# Mutating a minibinder against RimP

The target was RimP from Fokinia, a ribosome maturation factor that helps assemble the small ribosomal subunit.

Target sequence: MQYNAIFKLRSEEIIFNILSAALLSMNYEIVRIRIGNNTHVEILVERVTGEAISIDETAEIARYIKPLLYQGNAILLHEQNFSPANYSYDVSSCGVEKPLTREKDLLRAIGKRVSVKLYRSIIDQNRSKLKKLEGELLKLTDTAITIQYNSAEINVPFDNISDIILVYIPWKTKK

Starting minibinder: EPPYRFRVRILDDDDYLEYIIESPDGRRVVFYGRSRDRDRIRVRDDEIDVESDDGDEFRFRIRL

This is the structural model for those sequences.
Amino acid sequence: MQYNAIFKLRSEEIIFNILSAALLSMNYEIVRIRIGNNTHVEILVERVTGEAISIDETAEIARYIKPLLYQGNAILLHEQNFSPANYSYDVSSCGVEKPLTREKDLLRAIGKRVSVKLYRSIIDQNRSKLKKLEGELLKLTDTAITIQYNSAEINVPFDNISDIILVYIPWKTKK
Amino acid sequence: EPPYRFRVRILDDDDYLEYIIESPDGRRVVFYGRSRDRDRIRVRDDEIDVESDDGDEFRFRIRL
Repeated sequence: MQYNAIFKLRSEEIIFNILSAALLSMNYEIVRIRIGNNTHVEILVERVTGEAISIDETAEIARYIKPLLYQGNAILLHEQNFSPANYSYDVSSCGVEKPLTREKDLLRAIGKRVSVKLYRSIIDQNRSKLKKLEGELLKLTDTAITIQYNSAEINVPFDNISDIILVYIPWKTKK
Repeated sequence: EPPYRFRVRILDDDDYLEYIIESPDGRRVVFYGRSRDRDRIRVRDDEIDVESDDGDEFRFRIRL
């Protein structure tokens, strides 16, 4: 089982499949696609090198989204009750608390502090239920990650990860 | 080179872009341009310079 959290819905997968090849040909990769509650779609993008995109690159990508979707698999999207014309599209860089949606993201995050949200609570020894845990990412297997949570190592299966992001120390100091 | 986050949303029948530049501490600047214009936007330290496609220039200052 490979880790993949770029998309979670069939409609998001279809959008990814339409956009991914075009963006890759321009040296961009999609980090995450989410269809929101108010008819908007959020698309997180980075350069294939892993570098953050500039504001100009973000705007250029935004100009391509609807045209690509109109040319793509409109029948498949309509079968999912998704009409591209009814949505707004937000293209963004990942920011400092980057979502870890690909196996390479997890690998690069080993040794770093992450925040994990869970679908199903877990129980720490002598503790209440946890739906969220924050700690150092120690390692990953084919099916799970291991997090240093306080004094304990906690194993989290991929299918229980609702969300995982890098934790960032603010770039300017407290004042 | 603060690690800014950039967001762009296309608006109003694809006529306008909404630009959002966000600092790590959550301060943000929002501004607009025409979708068809390829405005040049430069971000440095605490300033954003916009040169419109027709040659107009605007400068904004953000404090981080």

The site comprised a helical stretch of the target from Ile55 to Tyr70, a strand from Ser88 to Ser92, and the adjoining loops. The binder's first strand paired with this target strand through backbone hydrogen bonds. All structures and outcomes here were computed, and none was measured. Each step mutated the best design so far, called the parent, and was compared with it.

## Step 1. Phe6Tyr + Arg9Gln + Ile41Gln

With Phe6Tyr + Arg9Gln + Ile41Gln, predicted binding weakened sharply, and the starting design remained the parent. Binder Phe6 and Ile41 had both packed against target Ile55, while binder Arg9 had formed a salt bridge with target Asp90. The variant could not be placed reliably on the target. Added polarity near the hydrophobic Ile55 or the loss of charge may have hurt, but the causes could not be separated.

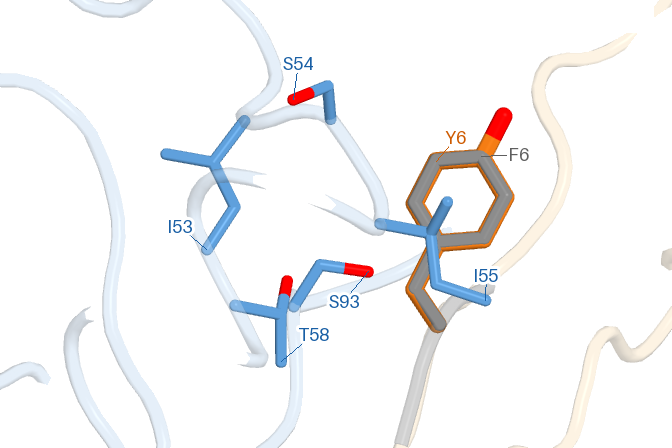
Phe6Tyr beside target Ile53, Ser54, Ile55, Thr58 and Ser93, with the old side chain gray, the new one orange and target residues blue. Only one of the repeated predictions is pictured each time, with dashes for its possible hydrogen bonds; the discussion ignores those that don't recur across predictions.

## Step 2. Phe6Leu + Ser35Gln

The Phe6Leu + Ser35Gln variant was predicted to be a far worse binder than the parent and was discarded. Binder Phe6 had rested against target Ser54 and Ile55, and the backbone of binder Ser35 had hydrogen-bonded to target Arg63. Again no dependable complex emerged. Both sharp losses involved position 6, but neither tested it alone.

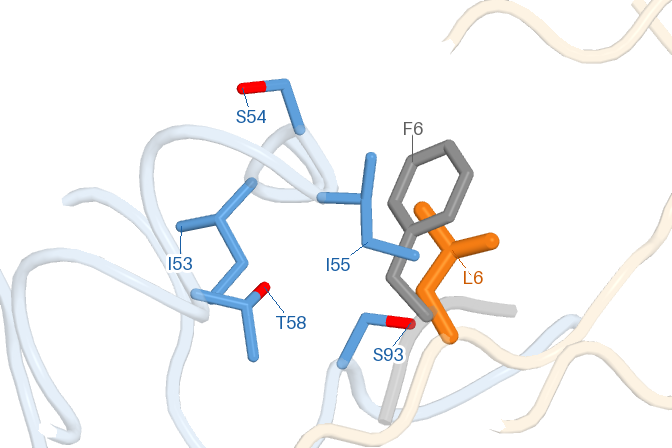
Phe6Leu near target Ser54, Ile55 and Ser93.

## Step 3. Pro2Ala

Pro2Ala left predicted binding about the same and was not kept. Neither side chain at this loop position, near the binder's N-terminus, touched the target consistently, which probably explained the indifference.

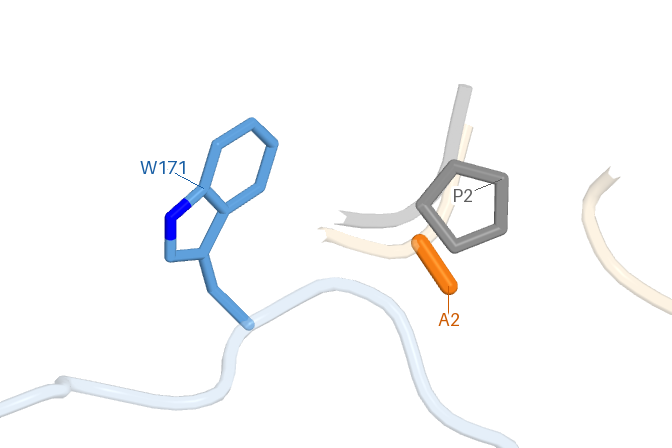
Pro2Ala with target Trp171.

## Step 4. Asp12Pro + Ser35Glu

Once mutated by Asp12Pro + Ser35Glu, the binder was expected to bind more strongly, and it became the parent. Binder Asp12 had made no lasting contact, whereas Pro12 packed against target Tyr70, Tyr87 and Ser88. Proline stiffens a loop and offers a nonpolar ring suited to aromatic neighbors.

Binder Glu35 kept the backbone bond to target Arg63 and formed a salt bridge with target Lys66, as binder Asp14 lost its own. Binder Ile10 also gained packing on target Ile65, Lys66 and Tyr70. Either mutation could have driven the improvement.

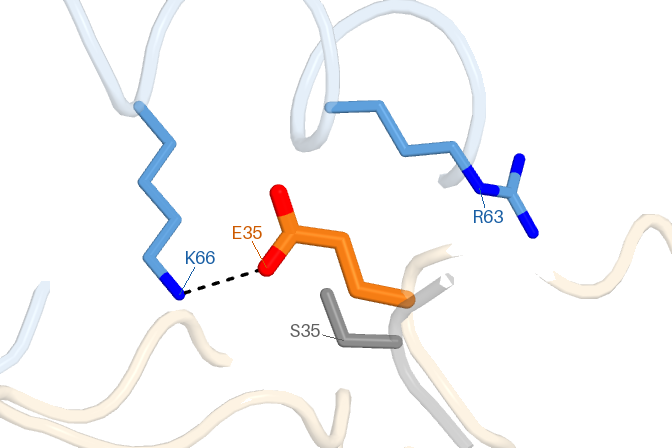
Ser35Glu beside target Arg63 and Lys66.

## Step 5. Leu17Ala + Arg38Val

Leu17Ala + Arg38Val brought a loss in predicted binding, so the parent stood. Binder Leu17, in the second strand, had packed against target Arg63, which alanine no longer reached. In a binder loop, Val38 removed a positive charge near that arginine but gave up the salt bridge to target Glu60. Binder Tyr19 also lost contacts with target Ile55 and Arg63. These losses apparently outweighed any relief of repulsion.

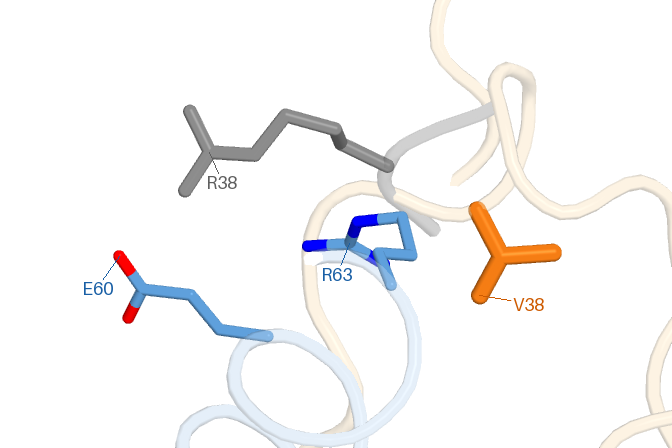
Arg38Val with target Glu60 and Arg63.

## Step 6. Phe6Lys + Tyr19Val + Glu35Phe

The Phe6Lys + Tyr19Val + Glu35Phe variant's predicted affinity was roughly maintained, and the parent was retained. Binder Lys6 still packed on target Ser54 and Ile55, probably through its long aliphatic stem, and added a hydrogen bond to the backbone of target Ile53. An aromatic ring was thus not essential here.

Binder Val19 kept target Ile55 but lost Ala59 and Arg63, and binder Phe35 lost steady contact altogether. New backbone bonds, from binder Pro24 to target Val96 and binder Asp39 to target Arg63, may have compensated.

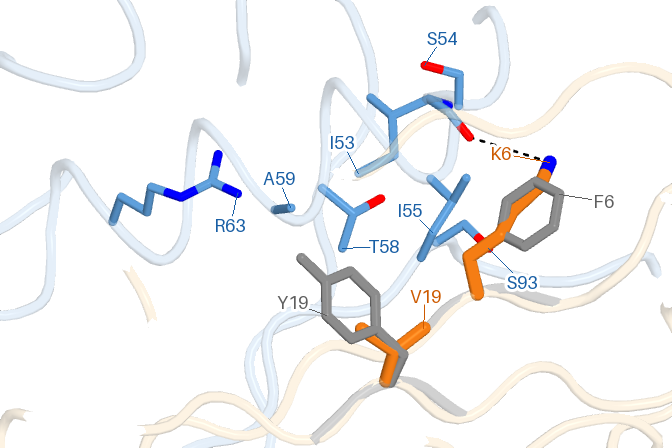
Phe6Lys + Tyr19Val near target Ile53, Ile55, Ala59, Arg63 and Ser93.

## Step 7. Asp37His + Asp45Gly

With Asp37His + Asp45Gly, predicted binding improved, and both mutations were carried forward. Binder position 37 bonded to target Arg63 through its backbone before and after, while position 45 made no steady contact. The contacts did not explain the gain, though reduced negative charge or altered loop preferences might have contributed.

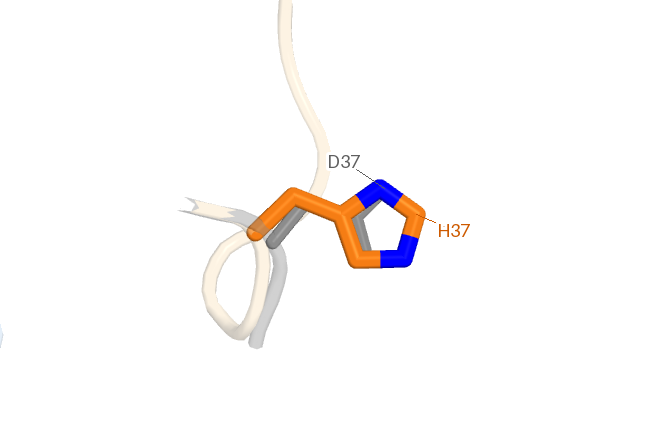
Asp37His, with no target residue close enough to be drawn.

## Step 8. Pro3Gly + Ile41Thr

The Pro3Gly + Ile41Thr variant was modelled as a worse binder than the parent and was dropped. Binder Pro3 had packed on target Val96, which the more flexible glycine only grazed. Binder Thr41, in the fourth strand, preserved packing on target Ile55 and added hydrogen bonds to target Asp56. The lost proline contact was therefore the likelier cost.

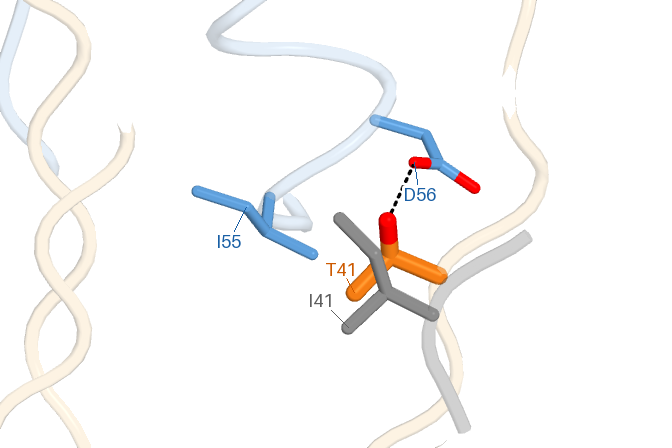
Ile41Thr beside target Ile55 and Asp56.

## Step 9. Asp39Thr + Val43Ile

Asp39Thr + Val43Ile improved predicted binding and gave a new parent. In the binder's fourth strand, Thr39 brushed target Asp56, as the aspartate had, and also Arg63. The larger Ile43 just reached target Ile55. Removing an acid near Asp56 and extending a hydrophobic side chain may have helped, but these contacts were faint. The gain came despite binder Arg7 losing its salt bridge to target Asp90.

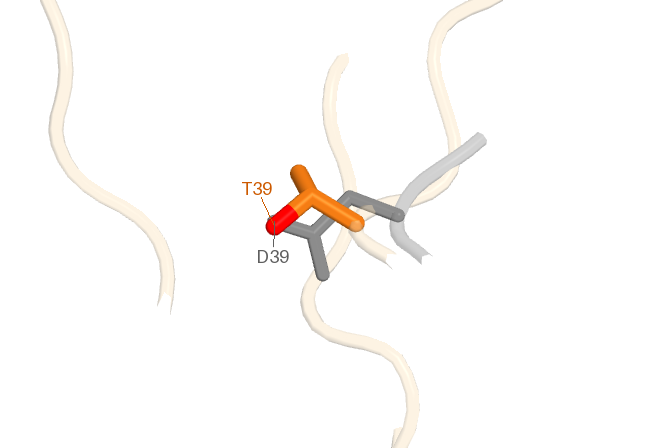
Asp39Thr, with no target residue near enough to appear.

## Step 10. Tyr32Arg + Ile41Thr + Ser52Thr

After Tyr32Arg + Ile41Thr + Ser52Thr, the binder was expected to bind more strongly and replaced the parent. Binder positions 32 and 52 had no steady target contact in either form. Binder Thr41 again packed on target Ile55 and bonded to Asp56, a boundary that suits a side chain bearing both a methyl and a hydroxyl. Binder Arg38 also regained its salt bridge to target Glu60. Since Ile41Thr had accompanied a loss in step 8, it could not take sole credit.

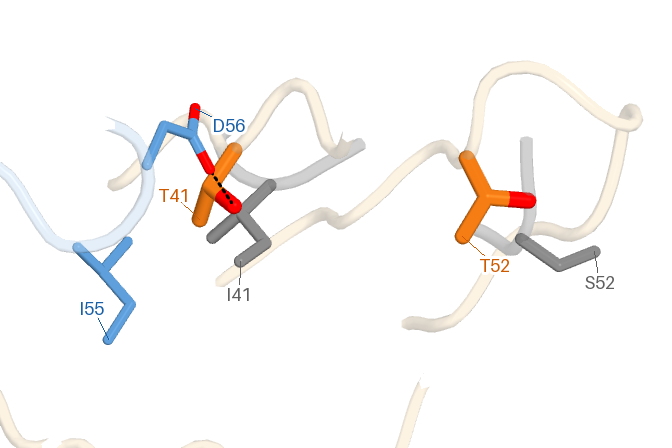
Ile41Thr + Ser52Thr, shown with target Ile55 and Asp56.

## Step 11. Pro12Asp + His37Ser + Thr39Leu

For Pro12Asp + His37Ser + Thr39Leu, the computed result was weaker binding, and the parent stayed. Binder Asp12 contacted target Tyr70 but lacked proline's packing on Tyr87 and Ser88. Binder Ser37 preserved the backbone bond to target Arg63. Binder Thr39 had by now formed a hydrogen bond to target Asp56, which leucine could not supply. Binder Ile10 also lost target Tyr70, so several small losses may have added up.

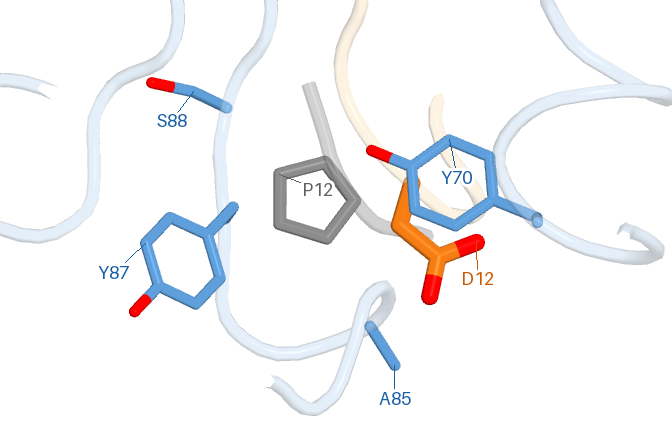
Pro12Asp near target Tyr70, Ala85, Tyr87 and Ser88.

## Step 12. Pro3Asp + Leu17Lys

The Pro3Asp + Leu17Lys variant's predicted affinity decreased greatly, and it was rejected. Binder Asp3 still packed on target Val96 but lost Tyr168. Binder Lys17 gave up leucine's packing on target Arg63 and brought a like charge near it, while binder Ile10 lost target Tyr70 and Tyr89. Charges probably suited these packing positions poorly, though neither was tested alone.

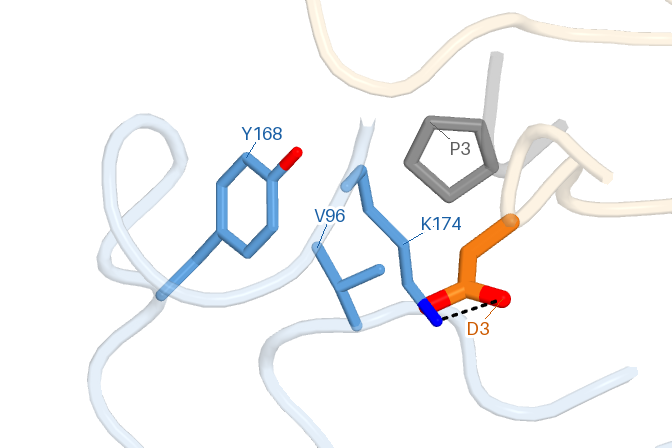
Pro3Asp with target Val96, Tyr168 and Lys174.

## Step 13. Gly33Ile

With Gly33Ile, predicted binding improved, and the variant became the parent. Neither residue at this position in the binder's third strand made steady target contact, and binder Leu17 and Glu35 actually lost contacts with target Arg63. The interface did not account for the gain. Isoleucine favors a β-strand far more than glycine does, so it may have steadied the fold.

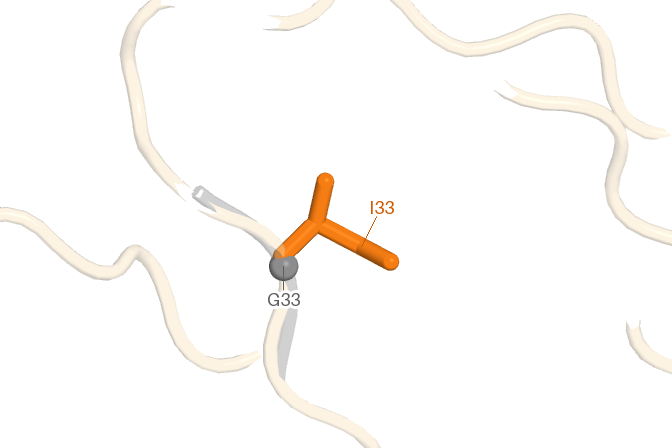
Gly33Ile, with no target residue within drawing range.

## Step 14. Ile10Trp

The Ile10Trp variant was predicted to be about as good a binder as the parent and was not adopted. Binder Ile10 had packed among target Ala62, Lys66, Tyr70 and Tyr89. Tryptophan kept the backbone pairing with Tyr89, reached target Ile65, Leu69 and Val91, and traded packing on Tyr70 for a hydrogen bond. The pocket accepted more bulk, but isoleucine seemed sufficient.

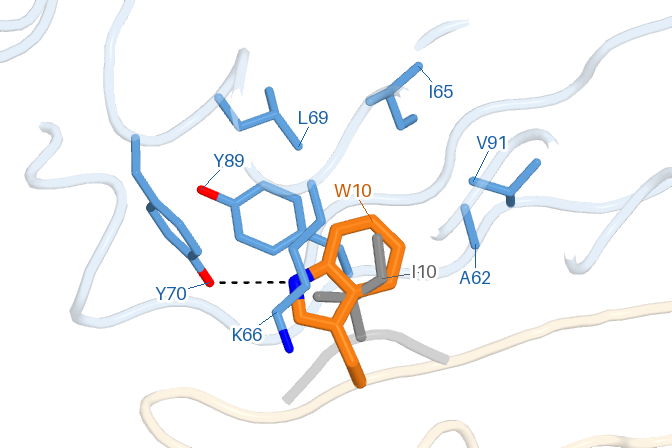
Ile10Trp among target Ala62, Ile65, Lys66, Leu69, Tyr70, Tyr89 and Val91.

## Step 15. Arg5His + Arg40Lys

Arg5His + Arg40Lys made little difference to predicted binding, and the parent was kept. Binder His5 lost arginine's salt bridge to target Glu42 and its packing on Gly95, but still bonded to the backbone of target Ser93. Binder position 40 only skimmed target Asp56 in either form. The salt bridge appeared dispensable.

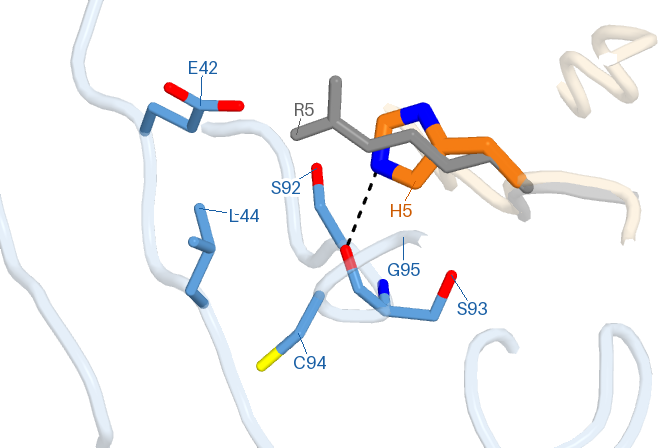
Arg5His near target Glu42, Ser93 and Gly95.

## Step 16. Arg5Lys + Arg7His + Leu11Phe

Mutated by Arg5Lys + Arg7His + Leu11Phe, the binder was expected to bind about as strongly, so the parent again stood. Binder Lys5 packed on target Ser93 and Gly95 without the bridge to Glu42. Binder His7 replaced a salt bridge to target Asp90, present again in this parent, with a hydrogen bond. Binder Phe11 packed on target Ser88, which leucine had only brushed. These positions seemed tolerant of substitution.

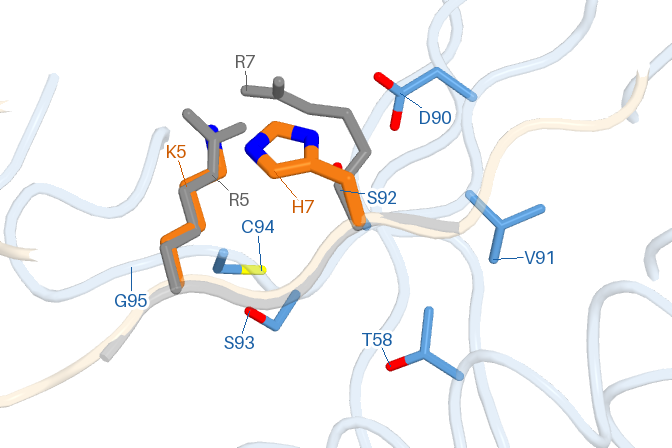
Arg5Lys + Arg7His along target Asp90, Ser92, Ser93 and Gly95.

## Step 17. Phe6Lys + Ile10Thr + Ile20Phe

Phe6Lys + Ile10Thr + Ile20Phe produced a loss in predicted binding and was set aside. Binder Lys6 kept its packing on target Ser54 and Ile55, and position 20 stayed marginal to Ile55. Binder Thr10 remained paired with target Tyr89 but packed only on Ala62, losing the packing on Lys66, Tyr70 and Tyr89. Because Lys6 had been tolerated in step 6, the smaller, polar residue at position 10 was the likeliest cause.

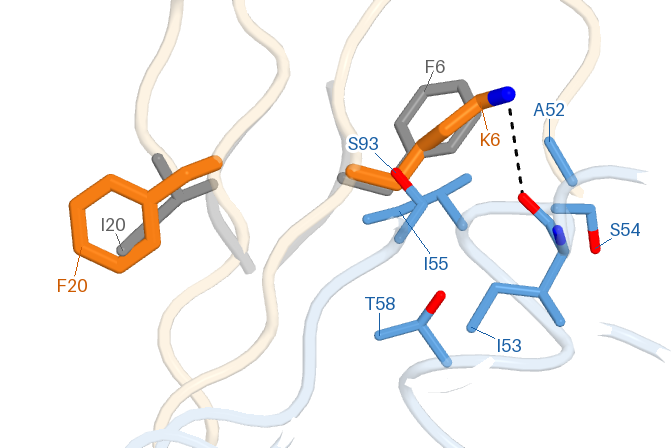
Phe6Lys + Ile20Phe near target Ile53, Ser54, Ile55 and Ser93.

## The final design

The best design came from step 13 and carried the mutations of steps 4, 7, 9, 10 and 13. It was predicted to bind far better than the start, with a confidently modelled interface.

Final sequence: EPPYRFRVRILPDDDYLEYIIESPDGRRVVFRIRERHRTRTRIRGDEIDVETDDGDEFRFRIRL

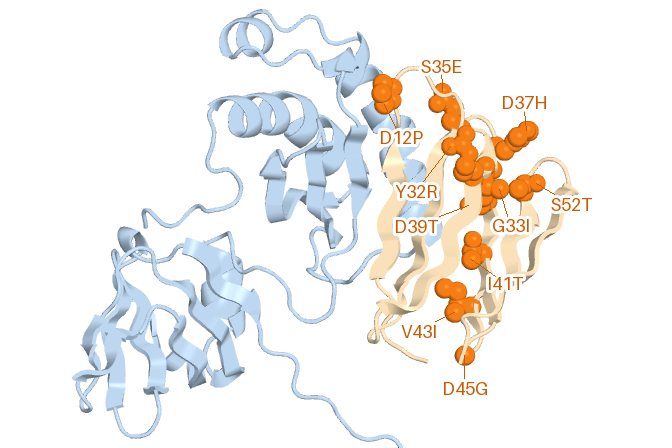
The final complex, with the target pale blue, the binder pale orange and side chains that differ from the start as orange spheres.

## What the target wants from a binder

The predictions favored a strand whose backbone at binder positions 6, 8 and 10 paired with target Ser93, Val91 and Tyr89, while its side chains packed against the helix. Position 10 did best with a sizable hydrophobic residue, isoleucine or tryptophan. Position 6 accommodated phenylalanine or lysine against target Ile55, which binder Tyr19, Ile21 and Thr41 also covered. Prolines were favored at binder position 3, against target Val96, and 12, against target Tyr70 and Tyr87.

Along the helix, the best design matched binder Thr39 and Thr41 to target Asp56, binder Arg38 to target Glu60, and binder Glu35 to target Lys66. Binder Arg5 and Arg7 were replaceable, while isoleucine at 33 helped without steady target contact.

The predictions argued against tyrosine or leucine at binder position 6, threonine at 10, alanine or lysine at 17, and replacing either interface proline. Each of these warnings came from combined mutations and remained an inference.